# Fitting antibody side chains to a RelE/StbE toxin

How does an antibody grip a surface where a few nonpolar side chains lie among many charges? This site on the RelE/StbE family mRNA interferase toxin of Lactobacillus crispatus spans helices and loops rich in aspartate and glutamate, interspersed with lysine and arginine. Covering these groups costs them their water, so a binder has to offer polar partners while also matching the shape of the surface.

Target sequence: MKRRELRYEEACKKDLKFLSKVDRTIITDVKAAVDILLDYELLPDEYKDHPLQRLYSGYNDFHVRDPEKGEKPDDKNDVVIYKLQNSGKKLLLVRVGSHLKLFHDQYSSK

Starting antibody Fv: VH: QVQLKESGPGLVAPSQSLSITCTVSGFPLSFYGVNWIRQPPGKGLEWLGMIIGSRQTEYNSALKSRLSITKDNSKSQVFLKMNSLQTDDTARYYCAREQTPKLGYRYLAYWGQGTLVTVSA VL: DIQMTQTTSSLSASLGDRVTISCRASHDISNKLNWYQQKPDGTLKLLIYYASSLQSGVPSRFSGSGSGTDYSLTISNLEQEDVATYFCQQGYSSPLTFGGGTKLEIK

Backbone model:
Amino acid sequence: MKRRELRYEEACKKDLKFLSKVDRTIITDVKAAVDILLDYELLPDEYKDHPLQRLYSGYNDFHVRDPEKGEKPDDKNDVVIYKLQNSGKKLLLVRVGSHLKLFHDQYSSK
Amino acid sequence: QVQLKESGPGLVAPSQSLSITCTVSGFPLSFYGVNWIRQPPGKGLEWLGMIIGSRQTEYNSALKSRLSITKDNSKSQVFLKMNSLQTDDTARYYCAREQTPKLGYRYLAYWGQGTLVTVSA
Amino acid sequence: DIQMTQTTSSLSASLGDRVTISCRASHDISNKLNWYQQKPDGTLKLLIYYASSLQSGVPSRFSGSGSGTDYSLTISNLEQEDVATYFCQQGYSSPLTFGGGTKLEIK
Repeated sequence: MKRRELRYEEACKKDLKFLSKVDRTIITDVKAAVDILLDYELLPDEYKDHPLQRLYSGYNDFHVRDPEKGEKPDDKNDVVIYKLQNSGKKLLLVRVGSHLKLFHDQYSSK
Repeated sequence: QVQLKESGPGLVAPSQSLSITCTVSGFPLSFYGVNWIRQPPGKGLEWLGMIIGSRQTEYNSALKSRLSITKDNSKSQVFLKMNSLQTDDTARYYCAREQTPKLGYRYLAYWGQGTLVTVSA
Repeated sequence: DIQMTQTTSSLSASLGDRVTISCRASHDISNKLNWYQQKPDGTLKLLIYYASSLQSGVPSRFSGSGSGTDYSLTISNLEQEDVATYFCQQGYSSPLTFGGGTKLEIK
């Protein structure tokens, strides 16, 4: 498969900037997952990549972090929302953040 | 079964470049991070960097200007290159695999045996 | 960078003893602390991850404890095969950093 072209929505750039201030390690995790998705059709199962439904049809999300032993789920359950464009030749990163925040924002804006 | 094995030059002169190969088996190299760690004789362990996916790398900032980590997924090999060697680069060099394809919390469940590299005139 | 400190560089004990090896982080690492055993031949093996979780295949006489910045590895009923150097390592942030090691010897 030919490597996809990477694009960022402005909201995703702001999300990444914010996360880099509160947990710089998340940036490495996001880059690692995105690099796989740029060269391969599928992420490893551990990422739980799946298409979103209904109002968010055409988007996918995957989990870069899960709650670790002793951590609160809603604080550390970070996801990436993305969309494939141009018949899969482009990868658009849409948002990155906690699952609760991203789906609340998505739900509220649509 | 997961295995990693380092292969290096043994003896290298100062100012030359070091090349070490980590050959892996028992897992899909394309999805797991592979780290490089070194240990000078009688001293502690120093993390050098990591590669994951096709080309995503992370380096110890103290050594970043001299390091290059690359890989060939089809050959199940990871390569460490270090330029401008000095005698204090003498160490046992290890490759080690991340526990899962998802980085998150970092611990190194699988290690190679290590290869000794001596930098001497 | 997070610095990891093992103030005891070597430790002597008798067979059957209980020994404790300490490790301190310069920053809170939220239990993301691992312990490794290095045999005299240089072979490295993961013993404990996430401060207290025992890696598969490691004898139950090994245990880990601690939180925040202070962590310990305990070896109960010391055996000859436990002659090794023990390293702590933080998995919280890059660069991954190790303690200086504690060499365990049998009297």

Residues are numbered sequentially along each chain, not by an antibody convention. All structures and binding effects described here are computed predictions, and none is measured. Each round is compared with the parent sequence, the best design up to that point.

## Round 1: heavy-chain p.Phe31Tyr and p.Gly104Phe

Heavy-chain Phe31, in CDR-H1, rests against target Ile36, Tyr40 and Pro44. Heavy-chain Gly104, in CDR-H3, hydrogen-bonds through its backbone to target Asp29. The mutations add a hydroxyl to the first and a bulky ring to the second.

The variant is inferior by the score, and the parent sequence stays. No reliable binding geometry emerges. The hydroxyl may suit the nonpolar patch poorly, or the new ring may disturb the loop, but the two effects cannot be separated.

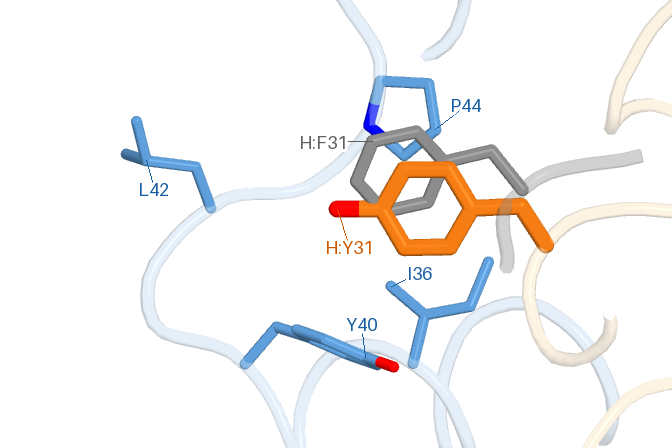
Heavy-chain p.Phe31Tyr, with the old side chain in gray, the new one in orange, and target Ile36, Tyr40, Leu42 and Pro44 in blue. These views use one predicted model apiece and draw its polar contacts as dashes; a bond that most other predictions lack is treated as absent in the text.

## Round 2: heavy-chain p.Ile52Ser and p.Glu98Gly

Heavy-chain Ile52, in CDR-H2, lies against target Ala32 on a helix. Heavy-chain Glu98, in CDR-H3, has no lasting partner on the target.

The predicted effect is strongly negative, and neither mutation is kept. The complex cannot be placed with confidence. Lost nonpolar contact and a looser CDR-H3 are both possible causes.

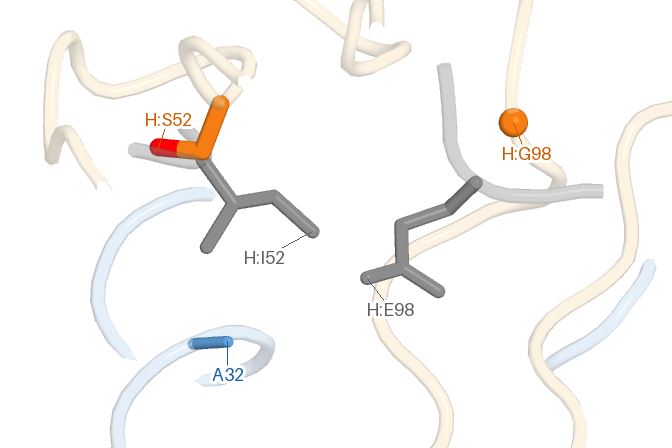
Heavy-chain p.Ile52Ser and p.Glu98Gly, shown with target Ala32.

## Round 3: heavy-chain p.Ile52Ser

Here the only change is a small, polar serine in place of the isoleucine that covers target Ala32.

This is computed to be highly unfavorable and is discarded. The binding geometry is again uncertain, but the serine alone is enough for a large loss. The alanine methyl group offers no hydrogen bond and probably needs a hydrocarbon neighbor.

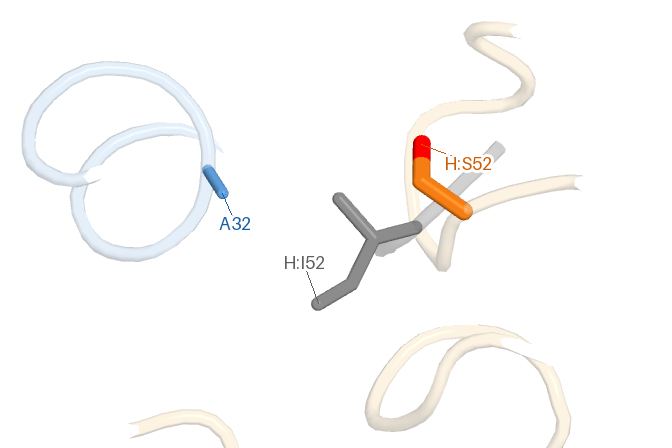
Heavy-chain p.Ile52Ser beside target Ala32.

## Round 4: heavy-chain p.Ile52Ser and p.Tyr105Val

The serine opposite target Ala32 now comes with a valine for heavy-chain Tyr105, a CDR-H3 residue without a persistent target contact.

The pair is far inferior by the score, leaving the parent sequence in place. There is no dependable model of the complex, and the valine evidently fails to make up for the serine.

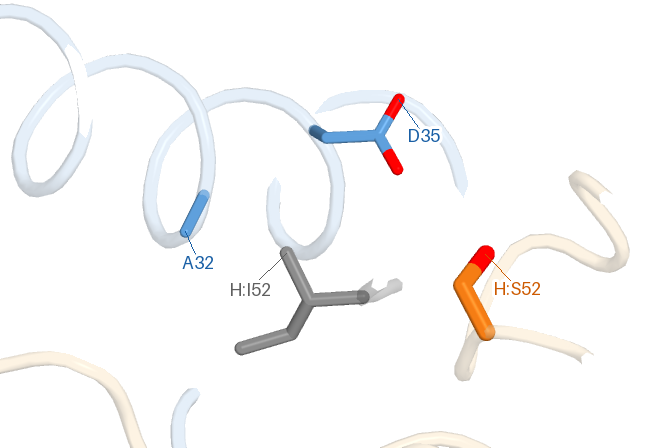
Heavy-chain p.Ile52Ser with target Ala32 and Asp35.

## Round 5: heavy-chain p.Gln56Ser and p.Glu98Gly, light-chain p.Tyr92Asp

Heavy-chain Gln56, in CDR-H2, lies along target Lys31 and Asp35, with a backbone hydrogen bond to the latter. Heavy-chain Glu98 makes no consistent contact, and light-chain Tyr92, in CDR-L3, only grazes target Thr25.

The predicted effect is positive, and all three mutations enter the parent sequence. Heavy-chain Ser56 hydrogen-bonds to target Asp35, while the other two new residues engage the target no more than before. Elsewhere, heavy-chain Arg106 meets target Thr25 and forms a salt bridge with target Asp29, and light-chain Ser93 reaches target Arg24. Hydrogen bonds from heavy-chain Asn73 to target Tyr40 and from the heavy-chain Pro101 backbone to target Tyr47 disappear.

A short hydroxyl side chain suits a carboxylate, and removing a glutamate may help CDR-H3 approach an acidic surface. No single mutation can take the credit.

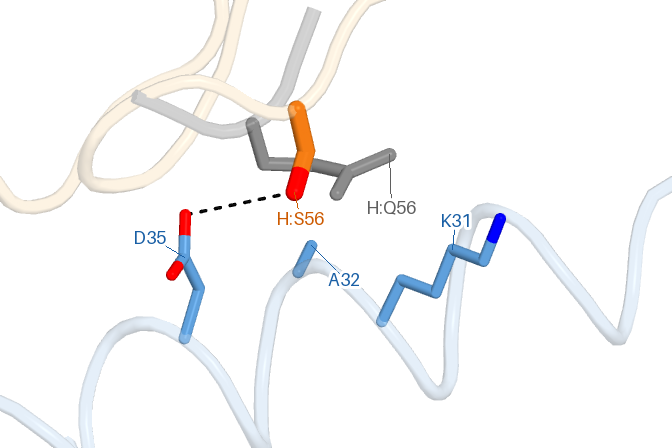
Heavy-chain p.Gln56Ser near target Lys31, Ala32 and Asp35.

## Round 6: heavy-chain p.Ile52Thr

Threonine retains the branching of the isoleucine on target Ala32, but is shorter and carries a hydroxyl.

The mutation is computed to be strongly unfavorable and is dropped. With no trustworthy geometry to inspect, the likely reading is that branching cannot substitute for nonpolar bulk.

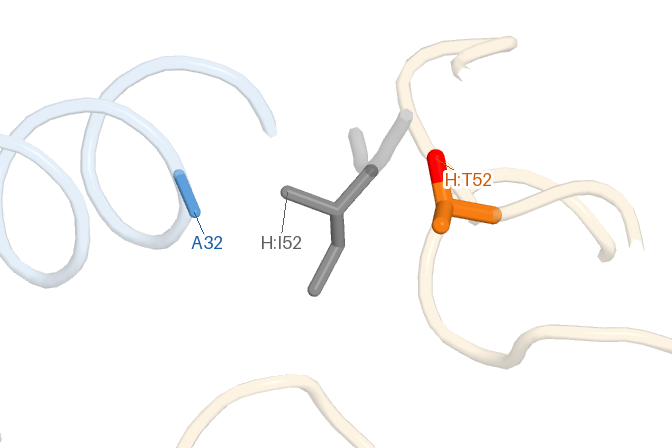
Heavy-chain p.Ile52Thr opposite target Ala32.

## Round 7: heavy-chain p.Ile52Glu, light-chain p.Ser94Tyr

Glutamate replaces the isoleucine against target Ala32. Tyrosine replaces light-chain Ser94, a CDR-L3 residue that brushes target Thr25.

By the score the variant is far inferior, so the parent sequence holds. Its placement is unresolved. Burying a carboxylate near target Asp29 would plausibly be costly, although the tyrosine may contribute too.

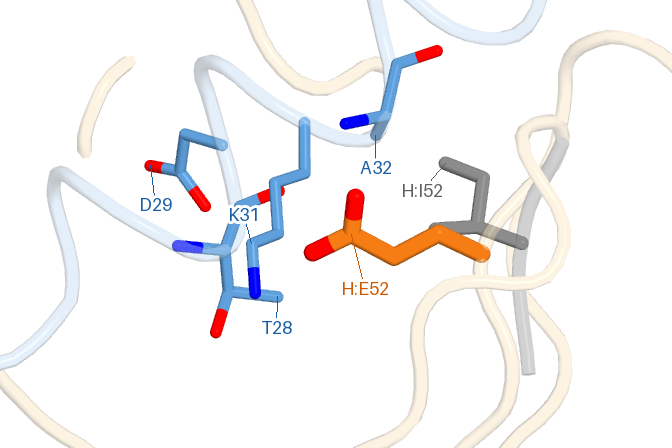
Heavy-chain p.Ile52Glu, overlaid on the parent's pose, with target Thr28, Asp29, Lys31 and Ala32.

## Round 8: heavy-chain p.Ser30Phe and p.Lys102His, light-chain p.Ser52His

Heavy-chain Lys102, in CDR-H3, lies against target Glu46, Tyr47 and Val64, hydrogen-bonds to the backbone of target Glu46 and His63, and pairs with target Asp66. The serines are marginal: heavy-chain Ser30 skims target Ile36 and Tyr40, and light-chain Ser52 just reaches target Lys69.

The predicted effect is large and negative, and the set is rejected. No convincing complex results. Histidine lacks lysine's reach and is mostly neutral, so it probably cannot sustain that network, but the other mutations may share the blame.

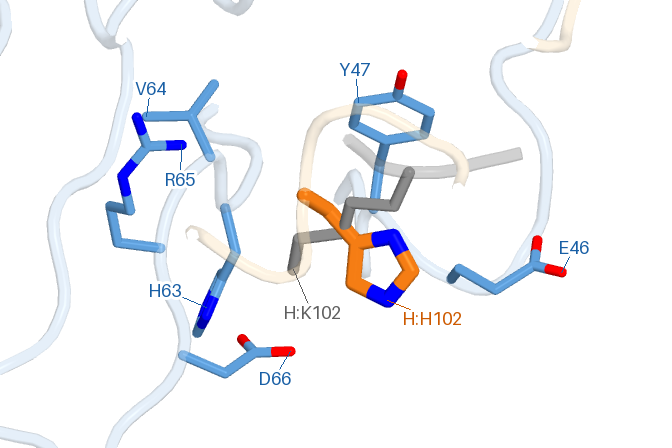
Heavy-chain p.Lys102His among target Glu46, Tyr47, His63, Val64, Arg65 and Asp66.

## Round 9: heavy-chain p.Phe31Leu and p.Leu103Met, light-chain p.Tyr50Lys

Heavy-chain Phe31 spans target Ile36, Tyr40 and Pro44, and heavy-chain Leu103, in CDR-H3, leans on target Asp29. Light-chain Tyr50, in CDR-L2, has only a glancing contact with target Glu68.

The combination is computed to be unfavorable and is not carried forward. Heavy-chain Leu31 keeps only target Pro44, heavy-chain Met103 meets target Arg65, and light-chain Lys50 forms a salt bridge with target Glu68. Among other shifts, heavy-chain Arg55 pairs with target Asp39, while heavy-chain Glu58 loses its packing against target Thr28. Reduced coverage of the nonpolar patch may outweigh the new salt bridges, though no mutation is isolated.

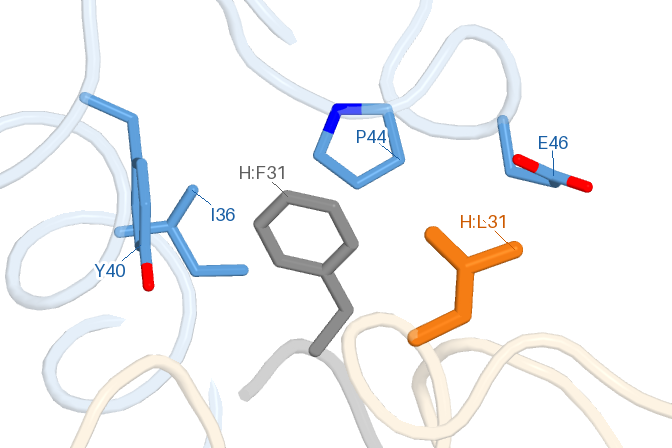
Heavy-chain p.Phe31Leu with target Ile36, Tyr40, Pro44 and Glu46.

## Round 10: heavy-chain p.Gly53Lys and p.Arg55Lys

In CDR-H2, heavy-chain Gly53 lightly touches target Asp35 and Ile36. Heavy-chain Arg55 sits against the similarly charged target Arg3 and bonds through its backbone to target Asp35.

The double lysine variant is far inferior by the score and is set aside. Its binding mode is uncertain. A long side chain in place of glycine may crowd the helix, and the other lysine leaves the charge repulsion unrelieved.

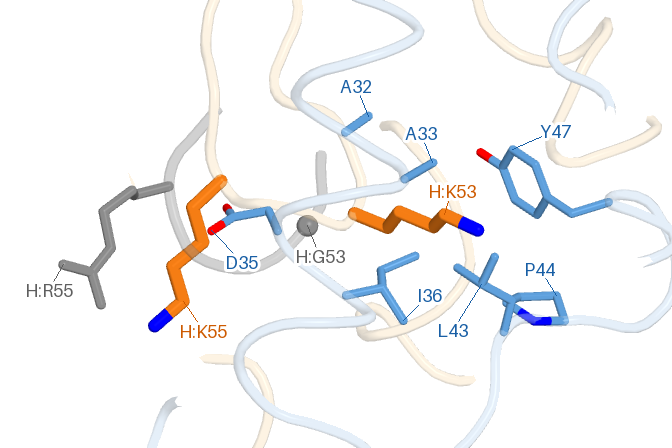
Heavy-chain p.Gly53Lys and p.Arg55Lys, overlaid on the parent's pose, with target residues including Ala32, Asp35, Ile36 and Tyr47.

## Round 11: heavy-chain p.Ile52Val

Valine shortens the side chain on target Ala32 by one carbon and keeps it nonpolar.

The predicted effect is negative, though less severe than for threonine, and isoleucine stays. Valine still contacts target Ala32. Heavy-chain Arg55 gains a salt bridge with target Asp39, and heavy-chain Ser56 gains contacts with target Lys31 and Ala32. However, heavy-chain Phe31 loses target Ile36 and Tyr40, and heavy-chain Ser54 loses its backbone bond to target Asp35. Isoleucine's length may therefore set how the neighboring loops sit on the helix.

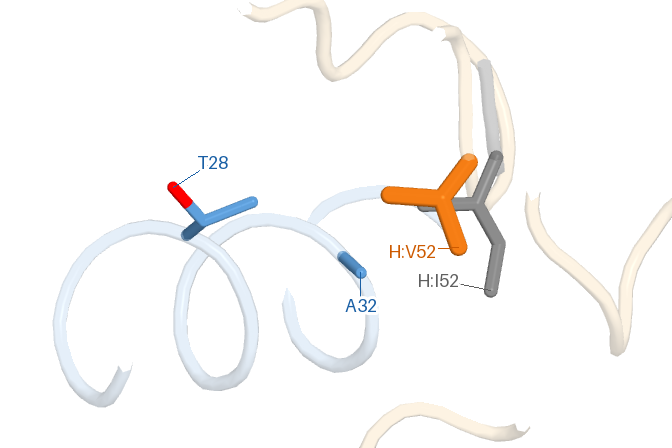
Heavy-chain p.Ile52Val next to target Thr28 and Ala32.

## Round 12: heavy-chain p.Ser30Thr, light-chain p.Ser30Ile

Heavy-chain Ser30, in CDR-H1, scarcely reaches target Ile36 and Tyr40. Light-chain Ser30, in CDR-L1, grazes target Glu68.

The pair is superior by the score, and both join the parent sequence. Heavy-chain Thr30 settles against target Tyr40, whereas light-chain Ile30 has no stable contact. Threonine's extra methyl group beside an aromatic ring is a plausible explanation, but the mutations are not tested separately.

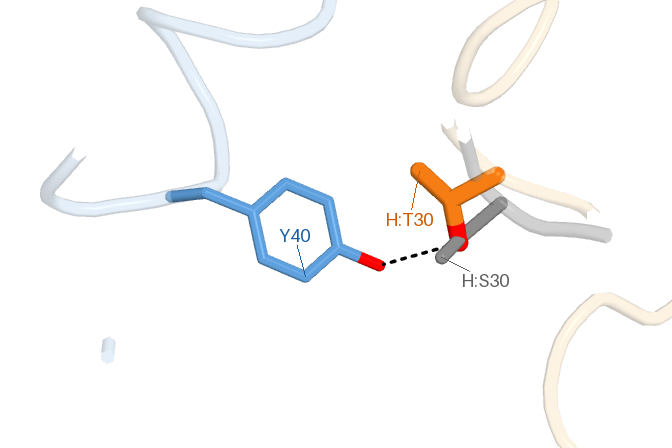
Heavy-chain p.Ser30Thr beside target Tyr40.

## Round 13: heavy-chain p.Ile52Ser

Serine replaces the isoleucine on target Ala32, this time in the updated parent sequence.

It is computed to be highly unfavorable and is not retained. The geometry is ill defined, and the gains made elsewhere apparently do not relieve the need for this nonpolar contact.

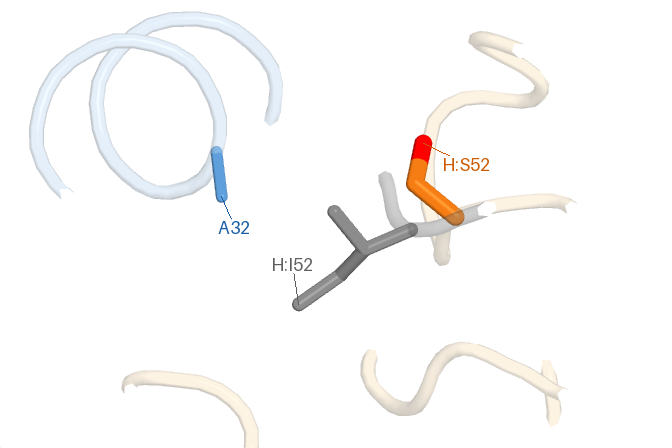
Heavy-chain p.Ile52Ser facing target Ala32.

## Round 14: heavy-chain p.Ile52Trp

Tryptophan puts a broad, rigid ring system where isoleucine meets target Ala32.

The predicted effect is strongly negative, and the parent sequence is unchanged. No credible pose is found. Hydrophobicity alone seems insufficient, probably because the space against the helix is too small for an indole.

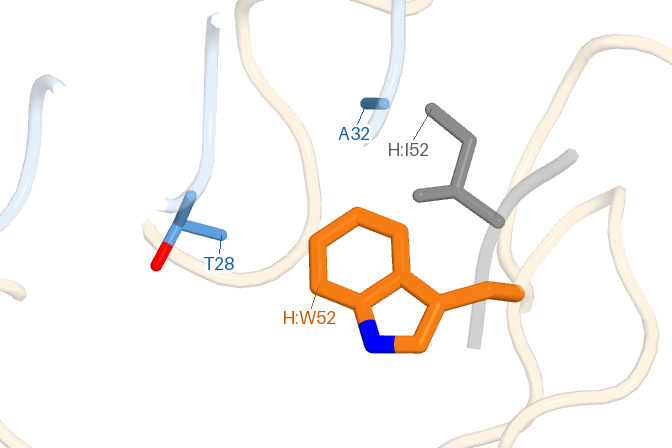
Heavy-chain p.Ile52Trp with target Thr28 and Ala32.

## Round 15: heavy-chain p.Tyr107Arg

Heavy-chain Tyr107, in CDR-H3, has no regular contact with the target. Arginine brings flexibility and a positive charge.

The variant is far superior by the score and becomes the parent sequence. Heavy-chain Arg107 forms a salt bridge with target Glu68. Heavy-chain Tyr105 now lies against target Arg65 and hydrogen-bonds to target Lys76, and heavy-chain Ser54 gains a bond to the backbone of target Asp35. The gain belongs to this one mutation, which probably anchors CDR-H3 to the charged target loop and helps position its neighbors.

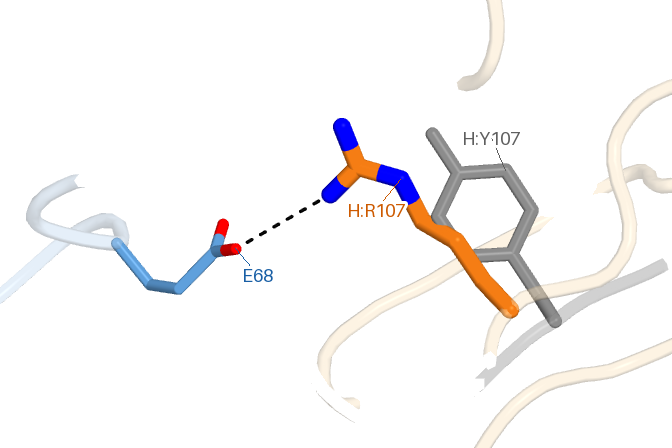
Heavy-chain p.Tyr107Arg with target Glu68.

## The resulting design

The best design overall comes from round 15: VH: QVQLKESGPGLVAPSQSLSITCTVSGFPLTFYGVNWIRQPPGKGLEWLGMIIGSRSTEYNSALKSRLSITKDNSKSQVFLKMNSLQTDDTARYYCARGQTPKLGYRRLAYWGQGTLVTVSA VL: DIQMTQTTSSLSASLGDRVTISCRASHDIINKLNWYQQKPDGTLKLLIYYASSLQSGVPSRFSGSGSGTDYSLTISNLEQEDVATYFCQQGDSSPLTFGGGTKLEIK

It carries heavy-chain p.Ser30Thr, p.Gln56Ser, p.Glu98Gly and p.Tyr107Arg, plus light-chain p.Ser30Ile and p.Tyr92Asp. It is far superior to the start by the score, and its interface is predicted with confidence.

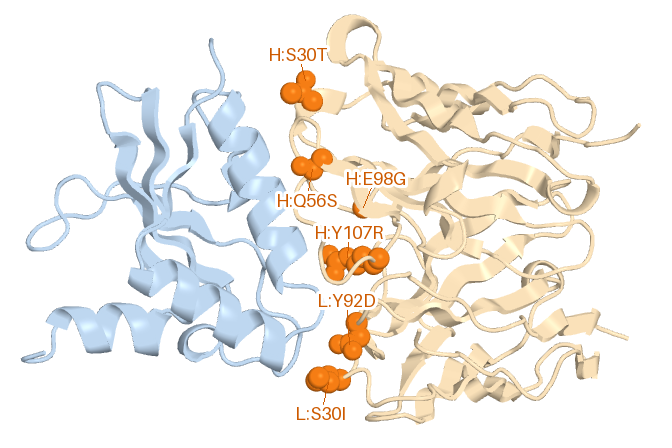
The whole final complex, with the target in pale blue, the binder in pale orange and side chains that differ from the start as orange spheres.

## What this target wants from a binder

The predictions favor closely fitted nonpolar contacts. Opposite target Ala32, heavy-chain position 52 prefers isoleucine to every alternative tried, even valine. Heavy-chain Phe31 covers target Ile36, Tyr40 and Pro44, with heavy-chain Thr30 alongside.

Around these, they favor hydrogen-bond donors and cations matched to the target's acids. Heavy-chain Ser54 and Ser56 bond to target Asp35, while heavy-chain Arg55, Lys102, Arg106 and Arg107 pair with target Asp39, Asp66, Asp29 and Glu68, respectively. The last of these has the clearest support. At the edge, light-chain Lys32 and Asp92 complement target Asp23 and Arg24.

The predictions argue against small, polar or oversized residues at heavy-chain position 52. More tentatively, since the evidence comes from combined mutations, they disfavor a charge there, replacing heavy-chain Phe31 or Lys102, and adding bulk at heavy-chain Gly53 or Gly104.